# Side-chain changes in a minibinder against a DUF1934 family protein

The binder covers a largely hydrophobic face of β-strands on a DUF1934 family protein from Lactobacillales, along with neighboring loops and the end of a helix. Charged and polar side chains are scattered around this face. The binder has 74 residues and meets the target with its third and fourth helices.

Target sequence: MQLSEKEIEIVAHEAVATSFVIERFDVPEQLSSLMFRLDVSDHPIDIALIYDSQYNLRAELTGISSKKRFIISEDEMIASNGTKVGTIPAGEWLMALQIAGKPQDKHWACRYTIEGFRSDDII

Starting binder: SAELIADVLKKEAEELKKNKDKKSLEKFAKSVAELLESGELSDENLKIFLVENFKSYREVLSIAVDLLKYIRSQ

Predicted starting complex, target first:
């Protein structure tokens, strides 16, 4: 099921003030995995940190320069590198993104989707 | 005033960097929360302050999440 689909827009001339964002998304009960798709157009994401609803760090990814797909899961066989295996608690999760350097003098966009899967779903 | 706010936050950020303990984090987070609630500190100015006063982007993101955790728990 799709949990979130957003486009983040960054204004170039306030690079320091807009160089990081904290995105929020809600996770329903009874999910076993979350799949993230990030698509960065102009500037890489230096660091992405994902915190669950209990404020546990679930992912730390660096150097995202274009398209990135990764899975946070309770199943070690499914979970992507750079993620912490564990249950998927319901509630509000946080995705903190640090965007590389000062943006150019134009709008920059990062698109992302977040999908949730139950244990019996096919990913 | 803006100067006084900046001096208080800088002092508490320096204590947090020196002590690296829960008590220093809570003191800093309490000051930030009160200034945000009163409107004396904007979200944008908080982001600027964090980037200017902490050494790495990893540290800035971690502190920002710690602040949100504290504010949410109040």
């Amino acid at each position: 099921m799709q949990l979130s689909e957003k486009e983040i827009e960054i204004v170039a001339h306030e690079a320091v003030a807009t160089s990081f964002v904290i995105e929020r998304f809600d996770v329903p009960e009874q999910l076993s995995s979350l799949m993230f798709r990030l698509d960065v157009s102009d500037h890489p994401i230096d660091i992405a940190l994902i915190y669950d609803s209990q404020y546990n760090l679930r992912a730390e990814l660096t150097g995202i320069s274009s398209k990135k797909r990764f899975i946070i899961s309770e199943d070690e066989m499914i979970a992507s590198n750079g993620t912490k295996v564990g249950t998927i608690p319901a509630g509000e999760w946080l995705m903190a993104l640090q965007i590389a350097g000062k943006p150019q003098d134009k709008h920059w966009a990062c698109r992302y989707t977040i999908e949730g899967f139950r244990s019996d779903d096919i990913i | 005033s803006a100067e006084l706010i900046a001096d208080v936050l800088k002092k508490e950020a320096e204590e947090l960097k020196k002590n690296k303990d829960k008590k220093s984090l809570e003191k800093f987070a309490k000051s930030v929360a009160e200034l945000l609630e009163s409107g004396e500190l904007s979200d944008e100015n908080l982001k600027i302050f964090l980037v200017e006063n902490f050494k790495s982007y990893r540290e800035v993101l971690s502190i920002a999440v710690d602040l949100l955790k504290y504010i949410r728990s109040q």

All structures and all shifts in binding described here are computed, and none has been checked by experiment. Each variant is made from the current lead, initially the starting binder, and compared with it. Changes are always in the binder.

## 1. Lys47→Phe and Arg58→Phe

Lys47→Phe with Arg58→Phe is strongly disfavored by the calculation. In the lead, Lys47 on helix 3 lies against target Phe20 and hydrogen-bonds to its backbone. Arg58 on helix 4 rests on target Ile47 and Leu49 and forms a salt bridge with Glu60. Phenylalanine can supply neither polar interaction, but the variant has no reliable pose, and the two effects cannot be separated.

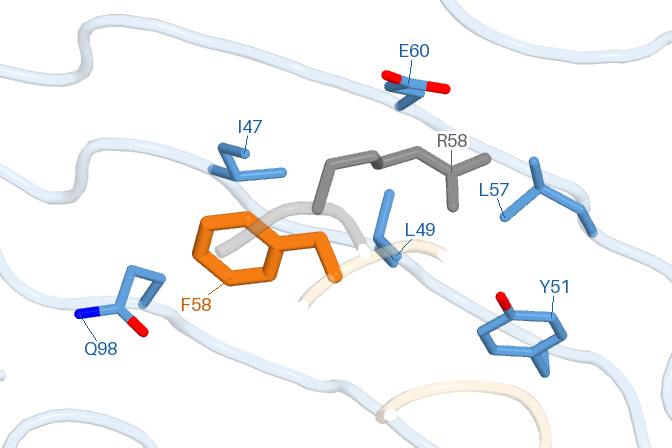
Arg58→Phe is laid onto the lead's pose near target Ile47, Leu49 and Glu60, with the old side chain gray, the new one orange and target residues blue. In every panel, a dashed line is a polar contact in that particular model; the discussion ignores those that don't recur across predictions.

## 2. Lys47→Asn and Tyr57→Trp

With Lys47→Asn and Tyr57→Trp, predicted affinity falls sharply. Asparagine shortens the side chain that reaches target Phe20, while tryptophan enlarges the helix 4 ring that sits against target Gln98. The binder can no longer be placed with confidence, and either change could be responsible.

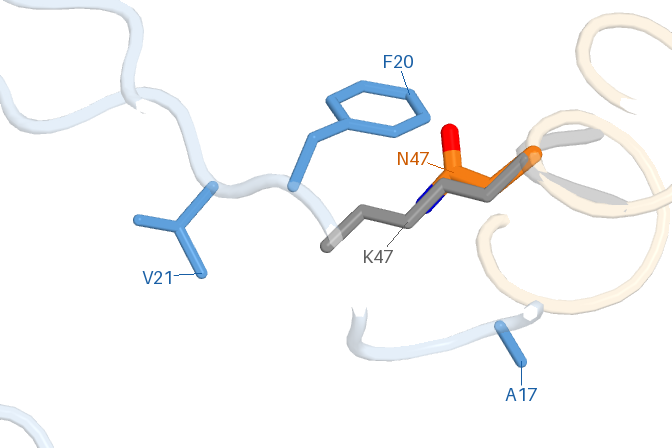
Lys47→Asn is overlaid on the lead's pose beside target Ala17, Phe20 and Val21.

## 3. Lys47→Val and Tyr57→Leu

Combining Lys47→Val and Tyr57→Leu gives a far poorer predicted binder. The side chains facing target Phe20 and Gln98 both become shorter and purely hydrocarbon. Lost reach or lost hydrogen bonding may matter, but the modelled complex is too uncertain to say at which position.

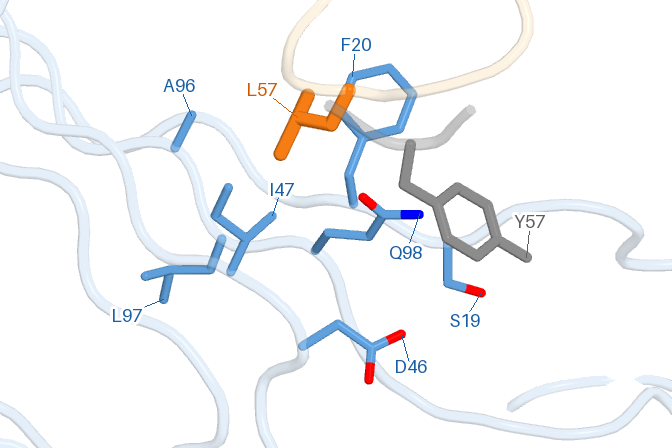
Tyr57→Leu is shown with target Phe20, Asp46, Ile47 and Gln98.

## 4. Ala64→Gly and Arg72→Asn

The variant carrying Ala64→Gly and Arg72→Asn scores far below the current lead. Both sit on helix 4, where Ala64 grazes target Phe20 and Ile22, and Arg72 makes a hydrogen bond to target Tyr55 and a salt bridge with Glu92. Glycine tends to destabilize helices, and asparagine carries no charge. No dependable pose emerges, and this pair alone does not show which change is costly.

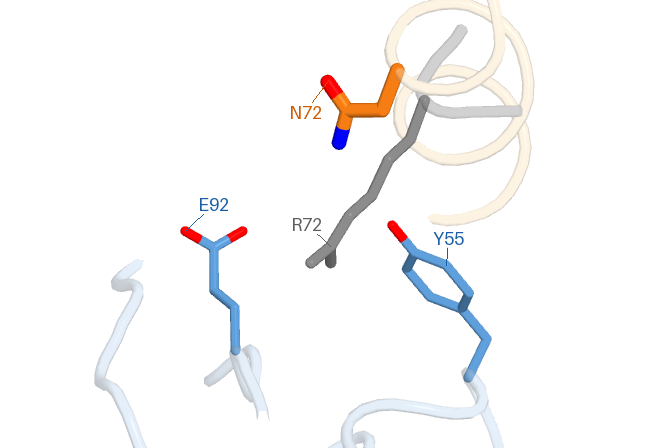
Arg72→Asn appears beside target Tyr55 and Glu92.

## 5. Leu68→Trp

Leu68→Trp is predicted to bind more weakly. Leucine at this helix 4 position contacts target Ile22, whereas tryptophan lies against Arg24 and Leu94 instead. Binder Arg58 also loses touch with target Leu49, which suggests that the large ring fits poorly over Ile22 and disturbs the seating of the helix.

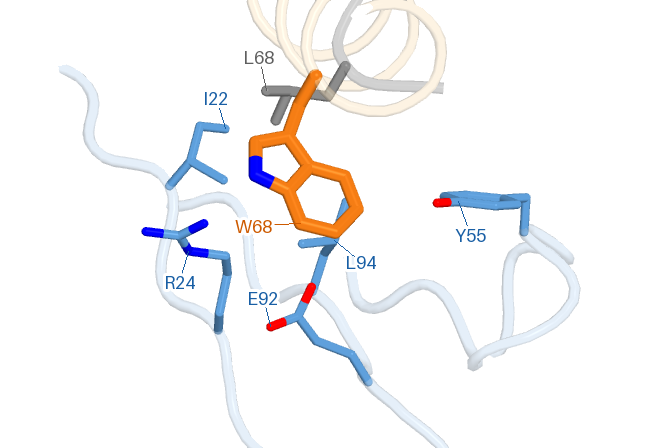
Leu68→Trp is shown among target Ile22, Arg24 and Leu94.

## 6. Val51→Trp

Val51→Trp makes predicted affinity fall steeply. Val51 on helix 3 sets a compact hydrophobic group against target Phe20. With tryptophan there is no credible bound arrangement, probably because the space beside Phe20 cannot hold so large a ring.

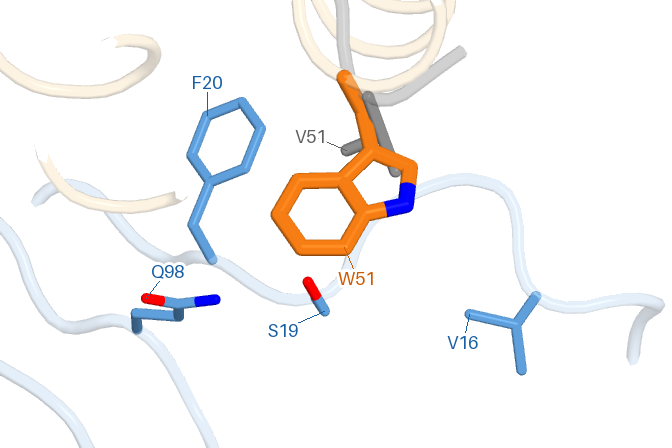
Val51→Trp is drawn with target Val16, Ser19, Phe20 and Gln98.

## 7. Lys47→Asn

On its own, Lys47→Asn is heavily disfavored by the calculation. The binder's placement becomes uncertain, so this change would suffice to explain variant 2. Asparagine can donate a hydrogen bond, but it is probably too short to lie along target Phe20 and reach its backbone as lysine does.

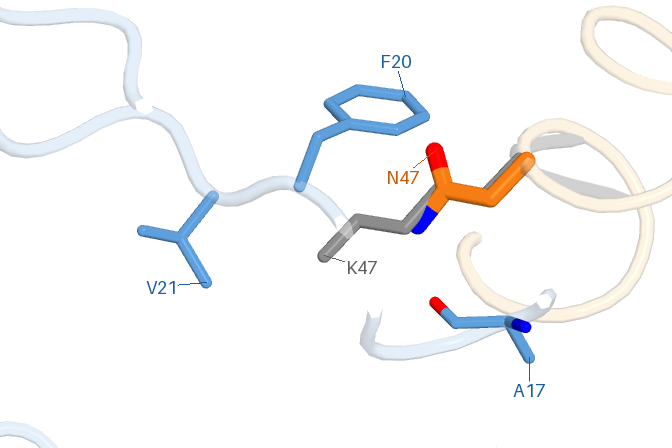
Lys47→Asn is superimposed on the lead's pose near target Ala17, Phe20 and Val21.

## 8. Lys47→Tyr

Lys47→Tyr yields a much poorer predicted binder. Tyrosine offers length and a hydrogen-bonding tip, yet no convincing complex results. Its rigid, neutral ring seems a poor substitute for lysine's flexible chain and charged amine beside target Phe20.

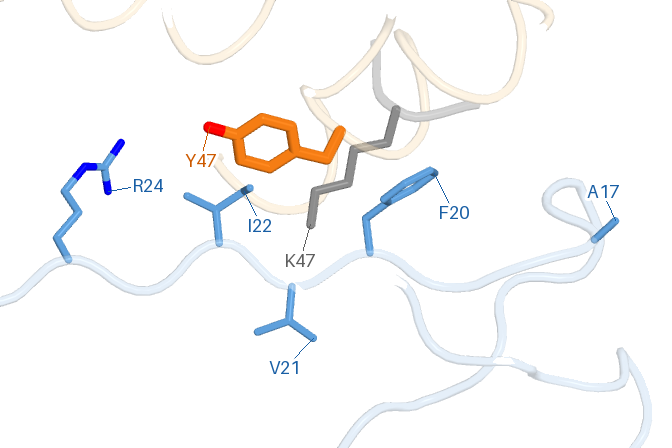
Lys47→Tyr appears with target Ala17, Phe20, Ile22 and Arg24.

## 9. Ala64→Lys

Ala64→Lys scores far below the current lead. Alanine's methyl group only brushes target Phe20 and Ile22, but light contact need not mean spare room. The variant has no trustworthy pose, plausibly because it forces a long, charged side chain into a narrow hydrophobic space.

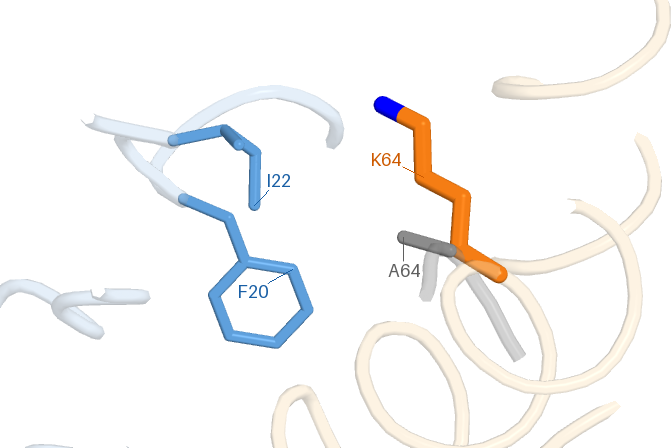
Ala64→Lys is shown next to target Phe20 and Ile22.

## 10. Tyr57→Glu

Tyr57→Glu is favored by the calculation, and this variant becomes the current lead. Glutamate keeps tyrosine's contact with target Gln98 and also touches Asp46. That brings two negative charges close together, normally a penalty, so the contacts do not readily explain the gain. Removing the bulky ring may outweigh the repulsion.

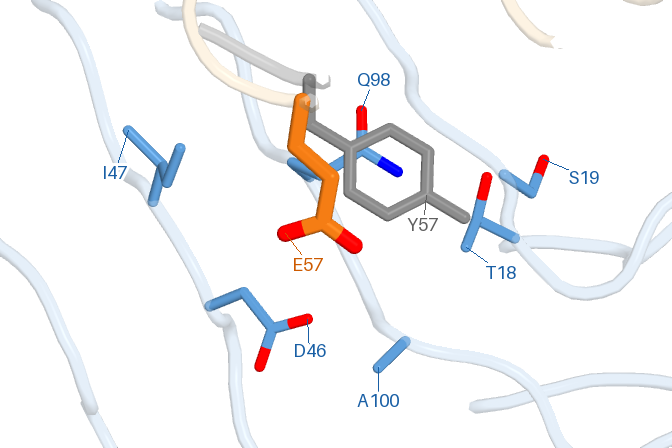
Tyr57→Glu is drawn near target Asp46, Ile47 and Gln98.

## 11. Arg72→Asn

With Arg72→Asn, predicted affinity rises, and the change joins Glu57 in the lead. Arginine's salt bridge with target Glu92 gives way to a hydrogen bond from asparagine to Tyr55, in a target loop. Binder Ile48 also regains contact with target Ala17. A short, neutral amide may suit this edge of the site better. The result casts suspicion on Gly64 in variant 4, although that variant came from a different lead.

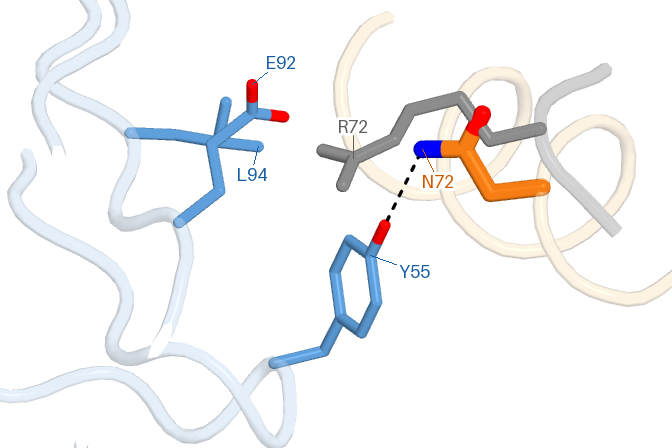
Arg72→Asn is shown with target Tyr55, Glu92 and Leu94.

## 12. Leu50→Val

Leu50→Val is predicted to bind much more weakly. Leu50 on helix 3 just skims target Phe20, and valine makes no persistent target contact. Binder Ile48 meanwhile shifts from target Ala17 to Val16. These differences seem small for so large a loss, and the shorter, β-branched valine may also upset the binder's own helix or core.

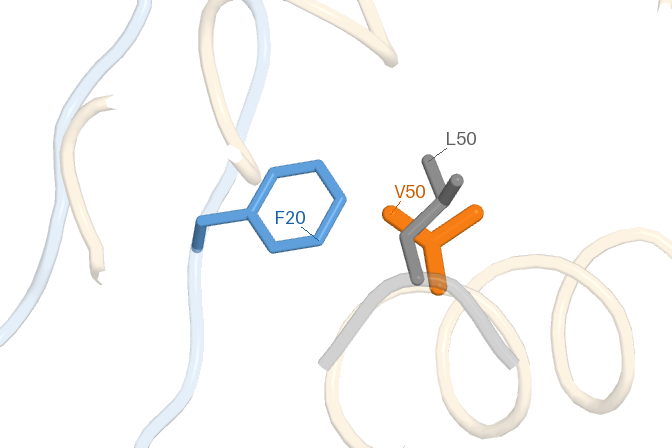
Leu50→Val appears beside target Phe20.

## 13. Arg58→Lys

Arg58→Lys is a poorer predicted binder than the current lead. Lysine preserves the salt bridge with target Glu60 but loses arginine's contacts with Ile47 and Leu49, and binder Ile48 again moves from target Ala17 to Val16. Charge appears to be only part of the job, since arginine's longer chain and flat guanidinium group also cover hydrophobic surface.

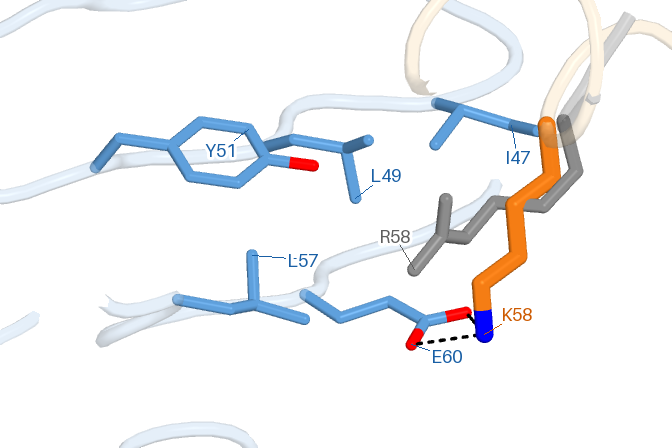
Arg58→Lys is drawn with target Ile47, Leu49 and Glu60.

## 14. Glu44→Tyr and Leu68→Ile

Together, Glu44→Tyr and Leu68→Ile score above the current lead, and both are carried forward. On helix 3, tyrosine keeps glutamate's contact with target Ala17 and extends to Thr18. On helix 4, isoleucine keeps target Ile22 and adds Leu94. Both plausibly bury more surface, but this variant cannot divide the credit between them.

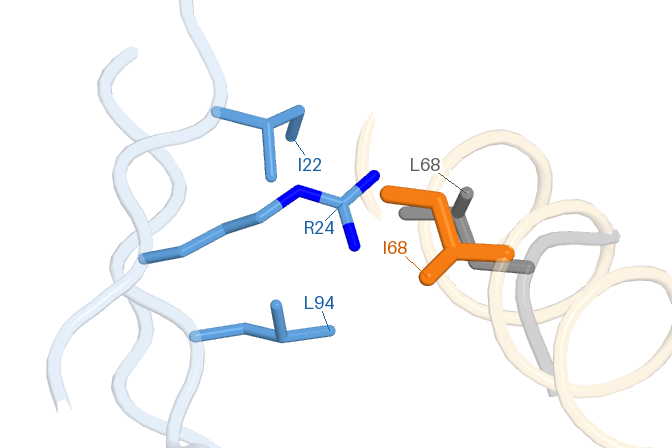
Leu68→Ile is shown against target Ile22, Arg24 and Leu94.

## 15. Ile48→Arg

Ile48→Arg leaves predicted affinity about level, and the lead keeps isoleucine. Ile48 on helix 3 rests on target Ala17, which arginine only grazes. This contact seems to contribute little, and the position may be exposed enough for a charge to stay in water.

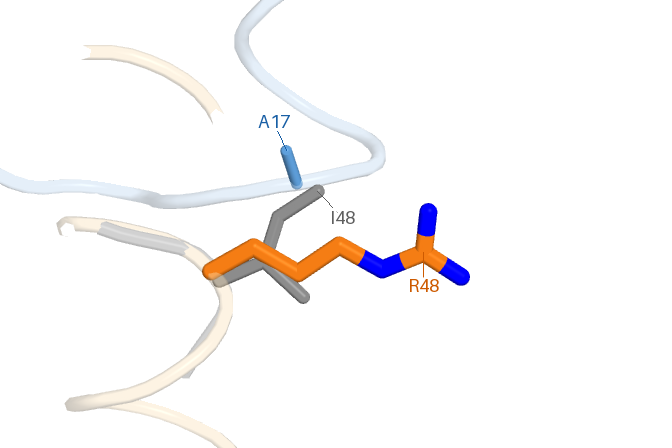
Ile48→Arg appears next to target Ala17.

## 16. Glu57→Ser

Glu57→Ser scores about the same as the current lead, so glutamate stays. Serine still touches target Gln98 and removes the like-charge pairing with Asp46. Elsewhere, binder Leu61 picks up target Leu97, while binder Lys47 loses target Thr18. The tie suggests that the gain in variant 10 owes more to removing tyrosine than to adding a negative charge.

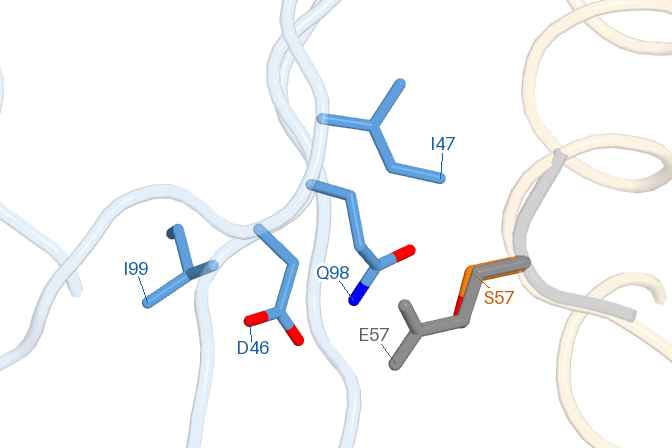
Glu57→Ser is drawn near target Asp46, Ile47 and Gln98.

## 17. Ile68→Trp

Ile68→Trp is strongly disfavored by the calculation. As in variant 5, tryptophan lies on target Arg24 and Leu94 and gives up Ile22. This time binder Asn72 also loses its hydrogen bond to target Tyr55. Touching Leu94 apparently cannot make up for leaving Ile22 and unsettling a neighboring contact.

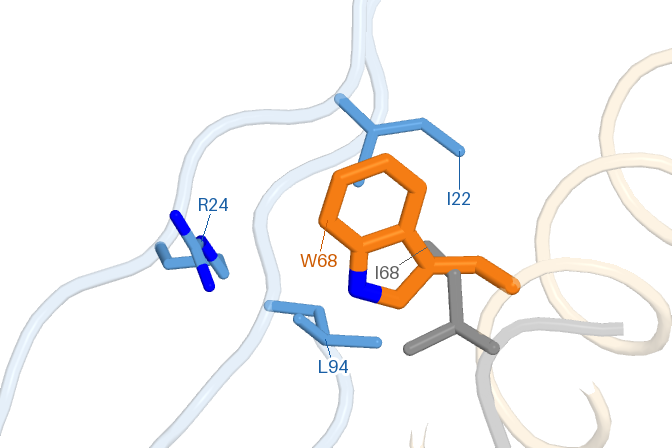
Ile68→Trp is shown among target Ile22, Arg24 and Leu94.

## 18. Ile68→Leu

With Ile68→Leu, predicted affinity falls, and isoleucine is retained. Leucine holds on to target Ile22 but no longer meets Leu94. Because Tyr44 stays in place, this comparison isolates a benefit from Ile68, whose branching probably lets it span both hydrophobic residues.

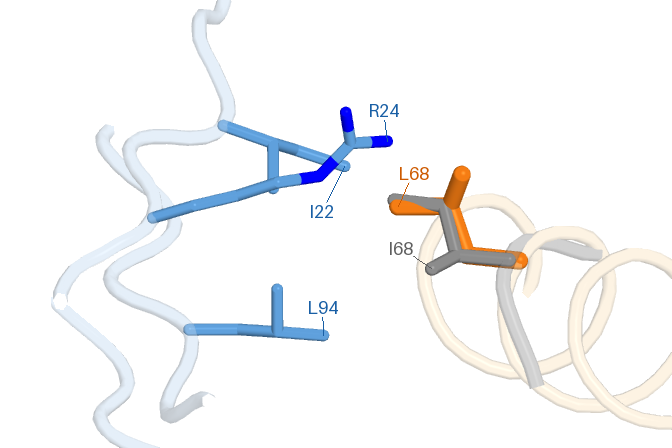
Ile68→Leu is drawn with target Ile22, Arg24 and Leu94.

## The best design and what the target wants

The best design of the series carries Glu44→Tyr, Tyr57→Glu, Leu68→Ile and Arg72→Asn. It is predicted to bind far more tightly than the starting binder, and its interface is modelled with confidence.

Final binder: SAELIADVLKKEAEELKKNKDKKSLEKFAKSVAELLESGELSDYNLKIFLVENFKSEREVLSIAVDLIKYINSQ

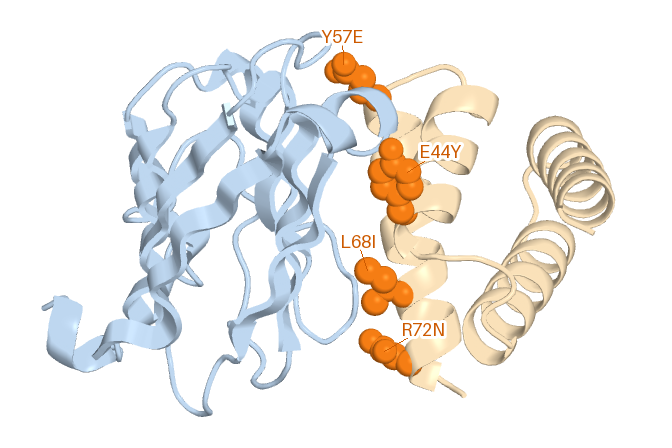
The whole final complex is shown with the target pale blue, the binder pale orange and the side chains that differ from the start as orange spheres.

The predictions favor a close fit around target Phe20, which is surrounded by binder Lys47, Val51, Val60, Leu61 and Ala64. They prefer lysine at 47, a compact hydrophobic residue at 51 and alanine at 64, with leucine nearby at 50. Leu61 also reaches target Ile47, Leu49, Ala96 and Gln98, while binder Val65 covers target Tyr51 and Leu94, and binder Lys69 lies on target Tyr55. Positions 60, 61, 65 and 69 are never varied, so their preferences are untested.

Along helix 4, the calculation favors arginine at 58, which pairs with target Glu60 while covering Ile47 and Leu49. It prefers isoleucine at 68, bridging target Ile22 and Leu94, and asparagine at 72, hydrogen-bonded to target Tyr55. At 57, a smaller polar residue such as glutamate or serine serves well. On helix 3, position 48 accepts isoleucine or arginine, and Tyr44 fits against target Ala17 and Thr18, though it is never tested alone.

The changes to avoid, according to the predictions, are tryptophan at 51 or 68, lysine at 64, valine at 50, and replacement of Lys47 or Arg58. Even conservative swaps can lower predicted affinity on this surface, so a side chain's shape needs as much attention as its charge or hydrophobicity.